Biochemist: This site on a bacterial ester cyclase mixes lysines, arginines and an aspartate with small nonpolar patches and exposed backbone. How can a nanobody cover such a surface when polar groups pay a price for losing their water?

The target sequence is: MAADAGILIQRWFEEVWNQKRIEAMEELSSPDAISHGHTAQPIGMAEFREFARSMQAAFPDIHFTLEKPVVEGDRAAAFWRAEMTHMGTFLGIPATGGKVSIHGIAMGREQGGKMVESWNSWDQMGLMQQIGAVSPPLMF

The starting nanobody is: QVQLQESGGGLVQAGGSLRLSCAVSGITVSKYNMYWYRQAPGKQRELVAIIAIAGRTKYADSAKGRFTISRDNTKNTVYLQMDNLKPEDTAVYYCNALNEYGDYWGQGTQVTVSS

Predicted structure:
Amino acid sequence: MAADAGILIQRWFEEVWNQKRIEAMEELSSPDAISHGHTAQPIGMAEFREFARSMQAAFPDIHFTLEKPVVEGDRAAAFWRAEMTHMGTFLGIPATGGKVSIHGIAMGREQGGKMVESWNSWDQMGLMQQIGAVSPPLMF
Amino acid sequence: QVQLQESGGGLVQAGGSLRLSCAVSGITVSKYNMYWYRQAPGKQRELVAIIAIAGRTKYADSAKGRFTISRDNTKNTVYLQMDNLKPEDTAVYYCNALNEYGDYWGQGTQVTVSS
Repeated sequence: MAADAGILIQRWFEEVWNQKRIEAMEELSSPDAISHGHTAQPIGMAEFREFARSMQAAFPDIHFTLEKPVVEGDRAAAFWRAEMTHMGTFLGIPATGGKVSIHGIAMGREQGGKMVESWNSWDQMGLMQQIGAVSPPLMF
Repeated sequence: QVQLQESGGGLVQAGGSLRLSCAVSGITVSKYNMYWYRQAPGKQRELVAIIAIAGRTKYADSAKGRFTISRDNTKNTVYLQMDNLKPEDTAVYYCNALNEYGDYWGQGTQVTVSS
């Protein structure tokens, strides 16, 4: 195997998110890769790039830190933390200047040395509460 | 067509100052988060400074107190004032513009700080 899923997931967060190296998306993922957990339906890489731009527009300093991935066969999962500052409008909420800290778990499946499918479960409610979009403990 | 053109790099002695400029055409800088990144040889690209659409700024720890990002909307230009330069600041500096609709990079300008 040219690379395992653990290496691919680490490079994804560092290169695509932290370095904003968009070219890395094509280097690390199959062109038909799908991603879960960002919307109600799975999205492709073009839609993921738009999602990432939306997040980066509101949180321009977003930065991810990963724990060591757990690797099993063609899959890896990693706990991550994201730190950011609410510096742009998000979901209709104007920038507050507030610091935001959230976490999540990402899992990826590789095939042929590239990511072909990924899942992310993250603290969306915590983000919404920290920018004042949702009153605790409201789920809707 | 969108172009970001960095300038103002060069060779400077440690303790000196440089002002980088990013002249932008094809988009309006005030509608984008504007960034400076840098990359030293053999190292990963790192964030230096941000000026957000609303005008808020943020700096990497390595830049705080020494570097200042600013924006001139009438000239459609972003600046990075770099004071008290150190050899560790030697890198290619890149300008980046991002909002929800677009993500554009300049070609970079070399900054070399001699001891």

Structural biologist: We can weigh each mutant against the best design so far, the reference. All structures and outcomes here are computed rather than measured. Numbering runs sequentially along each chain, not by an antibody scheme, and mutations are always in the binder.

Biochemist: What does Tyr35Arg + Glu100Tyr do?

Structural biologist: It ranks far worse than the start. Tyr35 in CDR1 lies against target Pro60 and hydrogen-bonds to its backbone, while Glu100 in CDR3 only grazes the target. The mutant has no reliable predicted placement, so contacts cannot explain the drop.

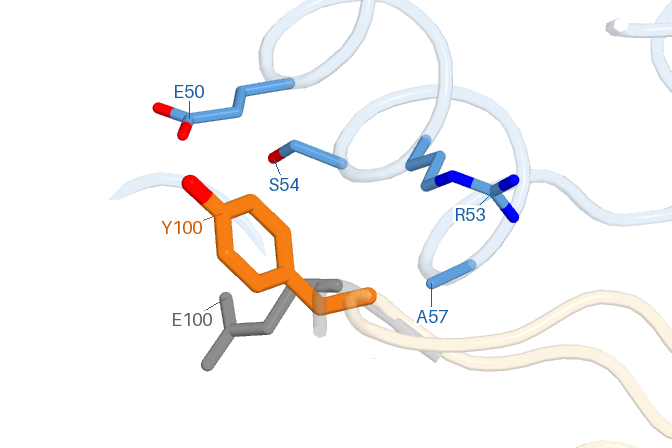
Glu100Tyr near target Arg53, Ser54 and Ala57, with the old side chain gray, the new one orange and target residues blue. Here and below, any dashes link polar atoms that lie close in one sampled model; the text counts only contacts that most of the models share.

Biochemist: And Tyr35Ala + Glu100Val, at the same positions?

Structural biologist: That also comes out far behind, again without a dependable pose. Both mutants remove the Tyr35 ring, a plausible cause, but both change Glu100 too.

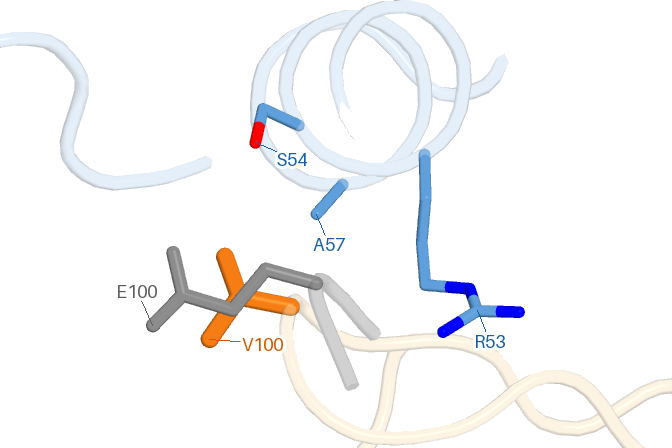
Glu100Val beside target Arg53, Ser54 and Ala57.

Biochemist: What about Ile50Ala + Arg56Met in CDR2?

Structural biologist: It is computed to be strongly unfavorable. Ile50 originally covers target Pro60 and Asp61, and Arg56 rests on target Met87. Alanine might leave a hollow, though the new complex is too uncertain to show one.

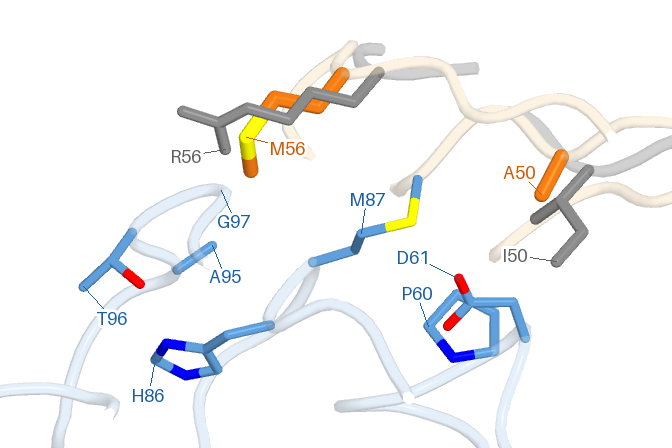
Ile50Ala + Arg56Met with target Pro60, Asp61, Met87 and Gly97.

Biochemist: How does Lys58Ile + Leu98Ser fare?

Structural biologist: It ranks worse. In CDR2, isoleucine touches target Asp61 and Met87 but gives up lysine's salt bridge to Asp61 and hydrogen bond to target Thr85. In CDR3, little serine loses leucine's packing against target Arg53, Gln56 and Ala57. A new hydrogen bond from binder Arg56 to the backbone of target Gly97 apparently cannot compensate.

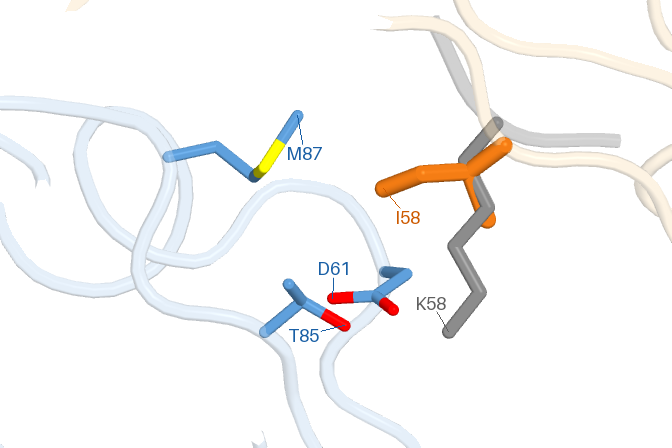
Lys58Ile with target Asp61, Thr85 and Met87.

Biochemist: What happens with Asn33Pro + Leu98Ile?

Structural biologist: It falls far behind in the prediction, with no trustworthy placement. Asn33 in CDR1 hydrogen-bonds to the backbone of target Ala57. Proline cannot donate that bond and might distort the loop, but its effect is not separated from the isoleucine's.

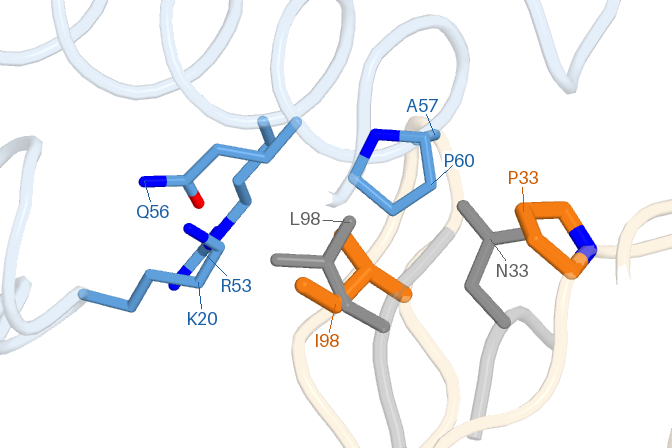
Asn33Pro + Leu98Ile near target Gln56, Ala57 and Pro60.

Biochemist: And Arg56Ile + Asp103Ser?

Structural biologist: The ranking is much worse. Isoleucine keeps the contact with target Met87, but serine in CDR3 loses aspartate's salt bridge to target Arg49. Binder Asn96 also loses its hydrogen bond to target Lys20. Removing an acid beside these basic residues is probably costly.

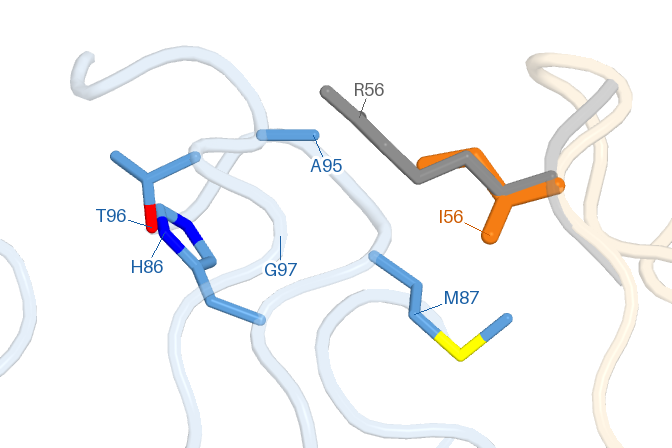
Arg56Ile beside target Met87, Ala95 and Gly97.

Biochemist: What of Asn99Gly + Tyr101Ser in CDR3?

Structural biologist: This pair comes out far behind and cannot be placed reliably. Both original residues only brush the target around Arg53, so their contacts do not explain it. A looser loop is one possibility.

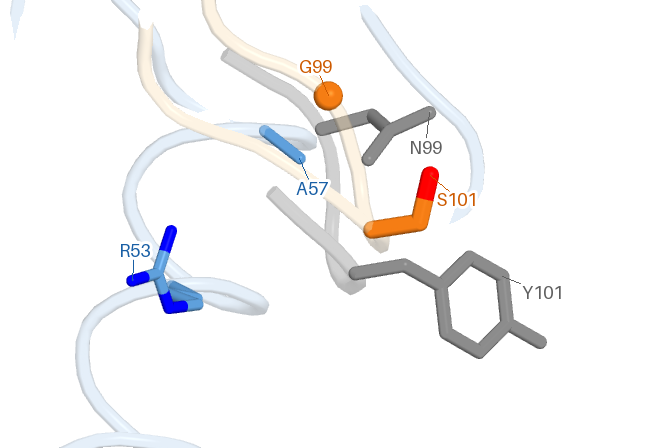
Asn99Gly + Tyr101Ser near target Arg53 and Ala57.

Biochemist: How about Asn33His + Arg56Met?

Structural biologist: It comes out ahead and becomes the reference. Histidine preserves the hydrogen bond to the backbone of target Ala57, and extends the packing from target Pro60 to Ala57 and Met87. Methionine stays on target Met87 and also reaches Gly97, although binder Lys58 loses its bond to target Thr85. A polar ring and a flexible nonpolar chain plausibly cover this patch better. Arg56Met also appears in the unfavorable pair with Ile50Ala, so neither mutation earns the credit alone.

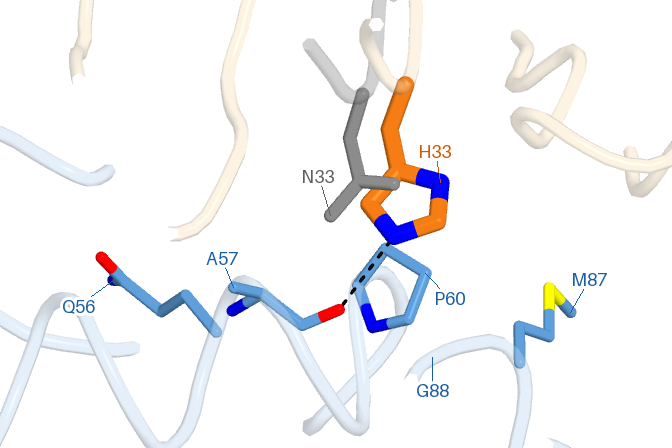
Asn33His with target Ala57, Pro60 and Met87.

Biochemist: From that reference, what does Asn96Asp + Tyr101Pro give?

Structural biologist: A far worse ranking. Aspartate in CDR3 might seem a natural partner for target Lys20, yet it loses asparagine's hydrogen bond there and finds no lasting contact. Proline loses the bond from the Tyr101 backbone to target Arg53. Framework Tyr37 and Arg45 also lose contacts with target Lys20, suggesting a wider shift.

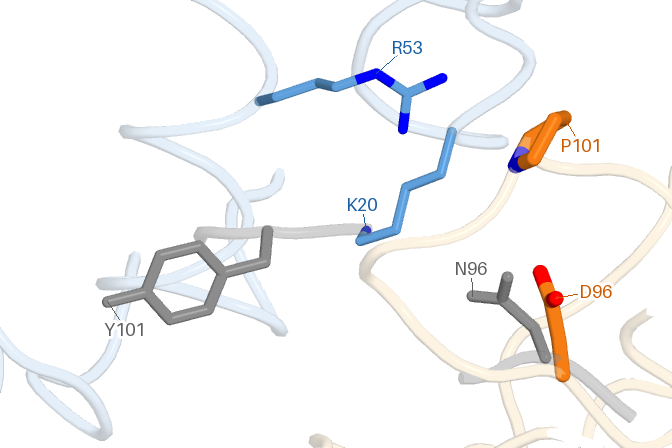
Asn96Asp + Tyr101Pro with target Lys20 and Arg53.

Biochemist: And Tyr35Lys + Leu98Ile?

Structural biologist: It ranks about level, so the reference stays. Lysine reproduces tyrosine's packing and backbone hydrogen bond at target Pro60, despite the like charge of target Lys20 nearby. Isoleucine keeps target Gln56 but loses Ala57. Added packing elsewhere, including binder Ile50 on target Met87, may offset those costs. Position 35 evidently can do without a ring in this setting.

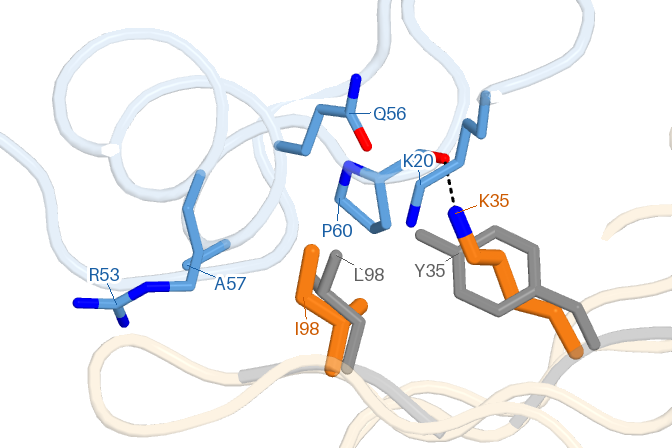
Tyr35Lys + Leu98Ile among target Lys20, Gln56, Ala57 and Pro60.

Biochemist: What does Leu98Phe + Gly102Pro do?

Structural biologist: It is computed to be favorable, and both mutations join His33 and Met56 in the reference. Where leucine meets target Gln56 and Ala57, phenylalanine also reaches Lys20 and Arg53, whose long carbon stems suit a broad ring. Gly102 only skims target Arg53, and proline has no persistent contact, so any contribution from it may come through loop shape. Binder Tyr37 now hydrogen-bonds to target Lys20, and the binder's Asn99 backbone to target Arg53. The mutations' shares remain unresolved.

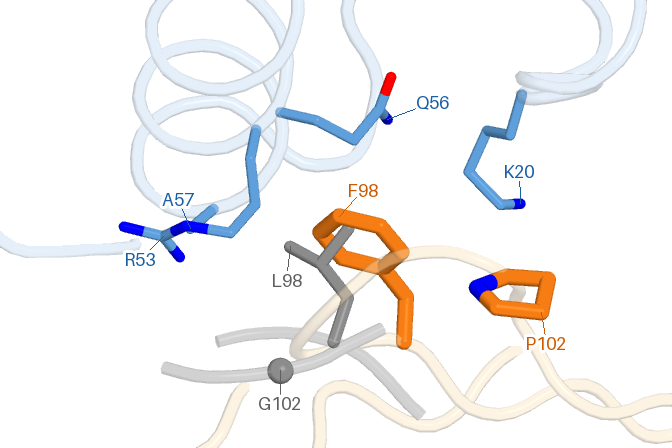
Leu98Phe + Gly102Pro with target Lys20, Arg53, Gln56 and Ala57.

Biochemist: How does Glu100Ile + Asp103His compare with that?

Structural biologist: It lands far behind. Isoleucine turns a glancing contact with target Arg53 into packing, and histidine hydrogen-bonds to target Gln56. But in this reference Asp103 forms a salt bridge with target Lys20, and that disappears along with the lysine's hydrogen bonds to binder Tyr37 and Asn96. The network seems worth more than the gains.

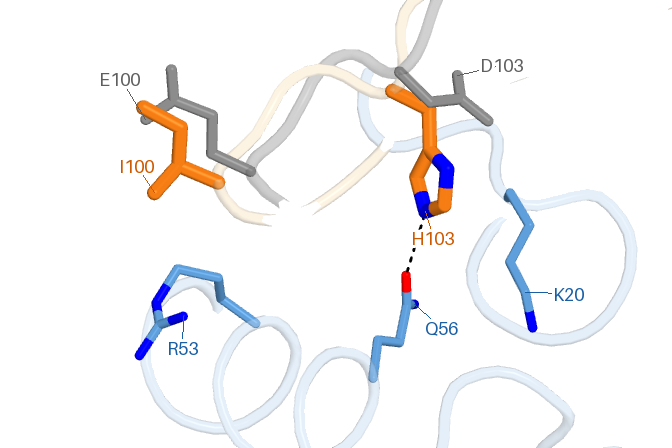
Glu100Ile + Asp103His with target Lys20, Arg53 and Gln56.

Biochemist: What about Tyr35Pro + Asn99Pro?

Structural biologist: The prediction is strongly unfavorable. Pro35 loses the packing and hydrogen bond at target Pro60 that either tyrosine or lysine can supply. Pro99 touches target Ala57 but forfeits the backbone bond to target Arg53. Binder Ile50, Met56 and Phe98 each lose some packing too, so the disturbance appears to spread.

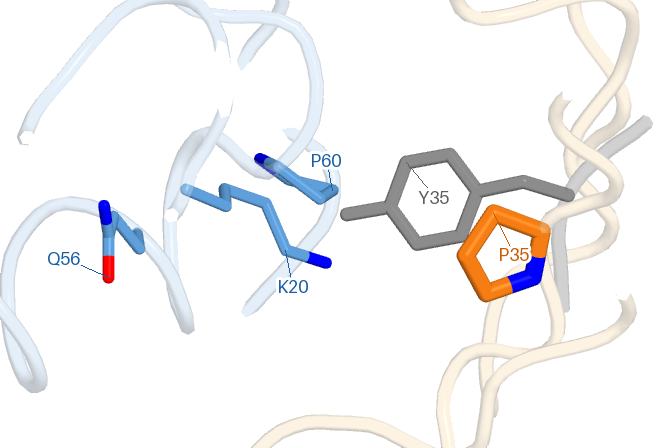
Tyr35Pro near target Lys20, Gln56 and Pro60.

Biochemist: And Tyr101Leu + Asp103Asn?

Structural biologist: That ranks far worse. Tyr101 in this reference spreads over target Lys20, Ile22, Arg49, Ala52 and Arg53, whereas leucine misses Lys20 and Ala52. Asparagine replaces the salt bridge to target Lys20 with a hydrogen bond to its backbone. Since asparagine is about aspartate's size, charge may be what matters, though the lost ring could also be responsible.

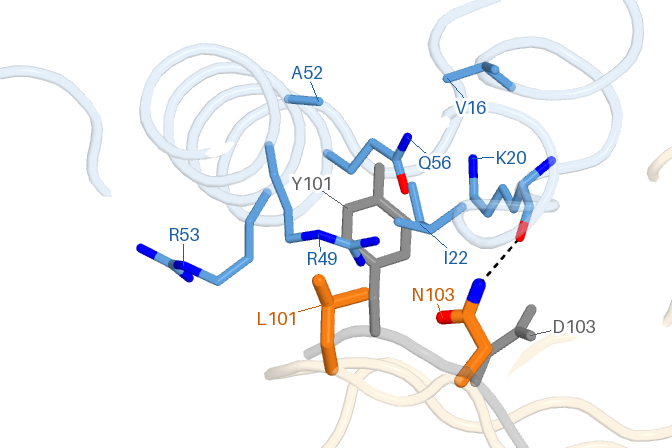
Tyr101Leu + Asp103Asn among target Lys20, Ile22, Arg49, Ala52 and Arg53.

Biochemist: What comes of Met56Lys + Asn96Arg?

Structural biologist: It trails far behind, with no credible predicted arrangement. Met56 lies against target Met87, Ala95 and Gly97, and Asn96 hydrogen-bonds to target Lys20. Arginine could crowd and repel that lysine. Position 56 accommodates a positive charge in the starting design, which makes Arg96 the likelier suspect, without proving it.

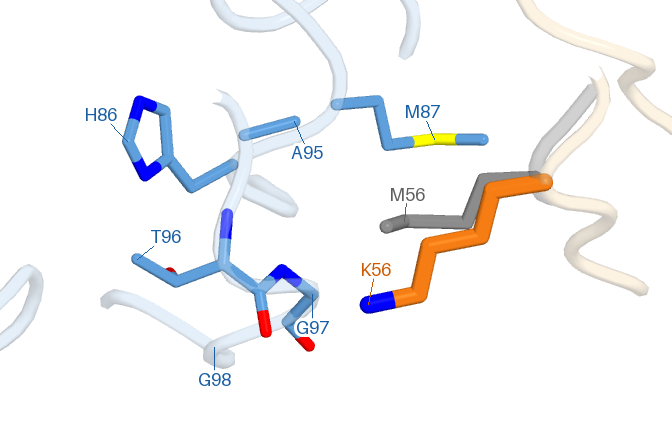
Met56Lys, laid onto the reference's pose, near target Met87, Ala95 and Gly97.

Biochemist: And Asn96Trp + Glu100Ile?

Structural biologist: It is computed to be highly unfavorable, and its placement is uncertain. Glu100 has only a marginal contact with target Arg53 to lose. Tryptophan may be too bulky for asparagine's place beside target Lys20, but the mutations are not tested apart.

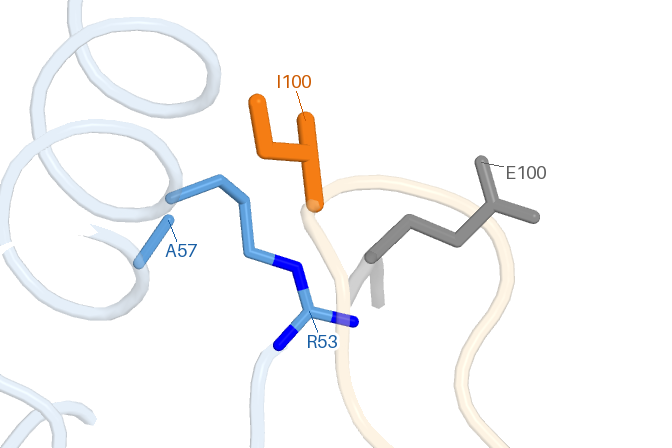
Glu100Ile near target Arg53 and Ala57.

Biochemist: Which design ranks best overall?

Structural biologist: The one carrying Asn33His + Arg56Met + Leu98Phe + Gly102Pro. It ranks far better than the start, and its interface is predicted with confidence.

Its sequence is: QVQLQESGGGLVQAGGSLRLSCAVSGITVSKYHMYWYRQAPGKQRELVAIIAIAGMTKYADSAKGRFTISRDNTKNTVYLQMDNLKPEDTAVYYCNAFNEYPDYWGQGTQVTVSS

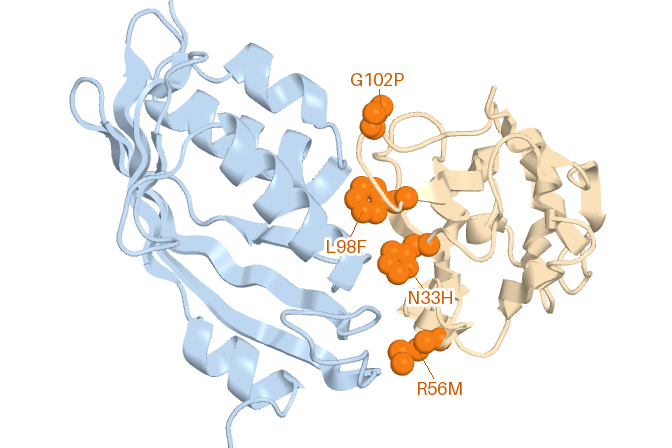
The whole final complex, with the target pale blue, the binder pale orange and side chains that differ from the start as orange spheres.

Biochemist: So what does this target want from a binder?

Structural biologist: In CDR1, the predictions favor side chains that both pack and hydrogen-bond to exposed backbone: His33 at target Ala57, and Tyr35 at target Pro60, where lysine can make similar contacts. In CDR2, they favor nonpolar cover from binder Ile50, Ala52 and Met56 around target Met87, with Lys58 pairing with target Asp61.

In CDR3, they favor aromatic rings at 98 and 101 against the target helix bearing Arg53, in a loop that includes Pro102. Target Lys20 is best served by polar partners: framework Tyr37, a small neutral amide at 96 and an acid at 103.

The predictions argue against removing that acid, putting charge or bulk at 96, shrinking the side chains at 35, 50, 98 or 101, and placing proline at 33, 35, 99 or 101. Because every mutant changes a pair of residues, each of these preferences remains an inference.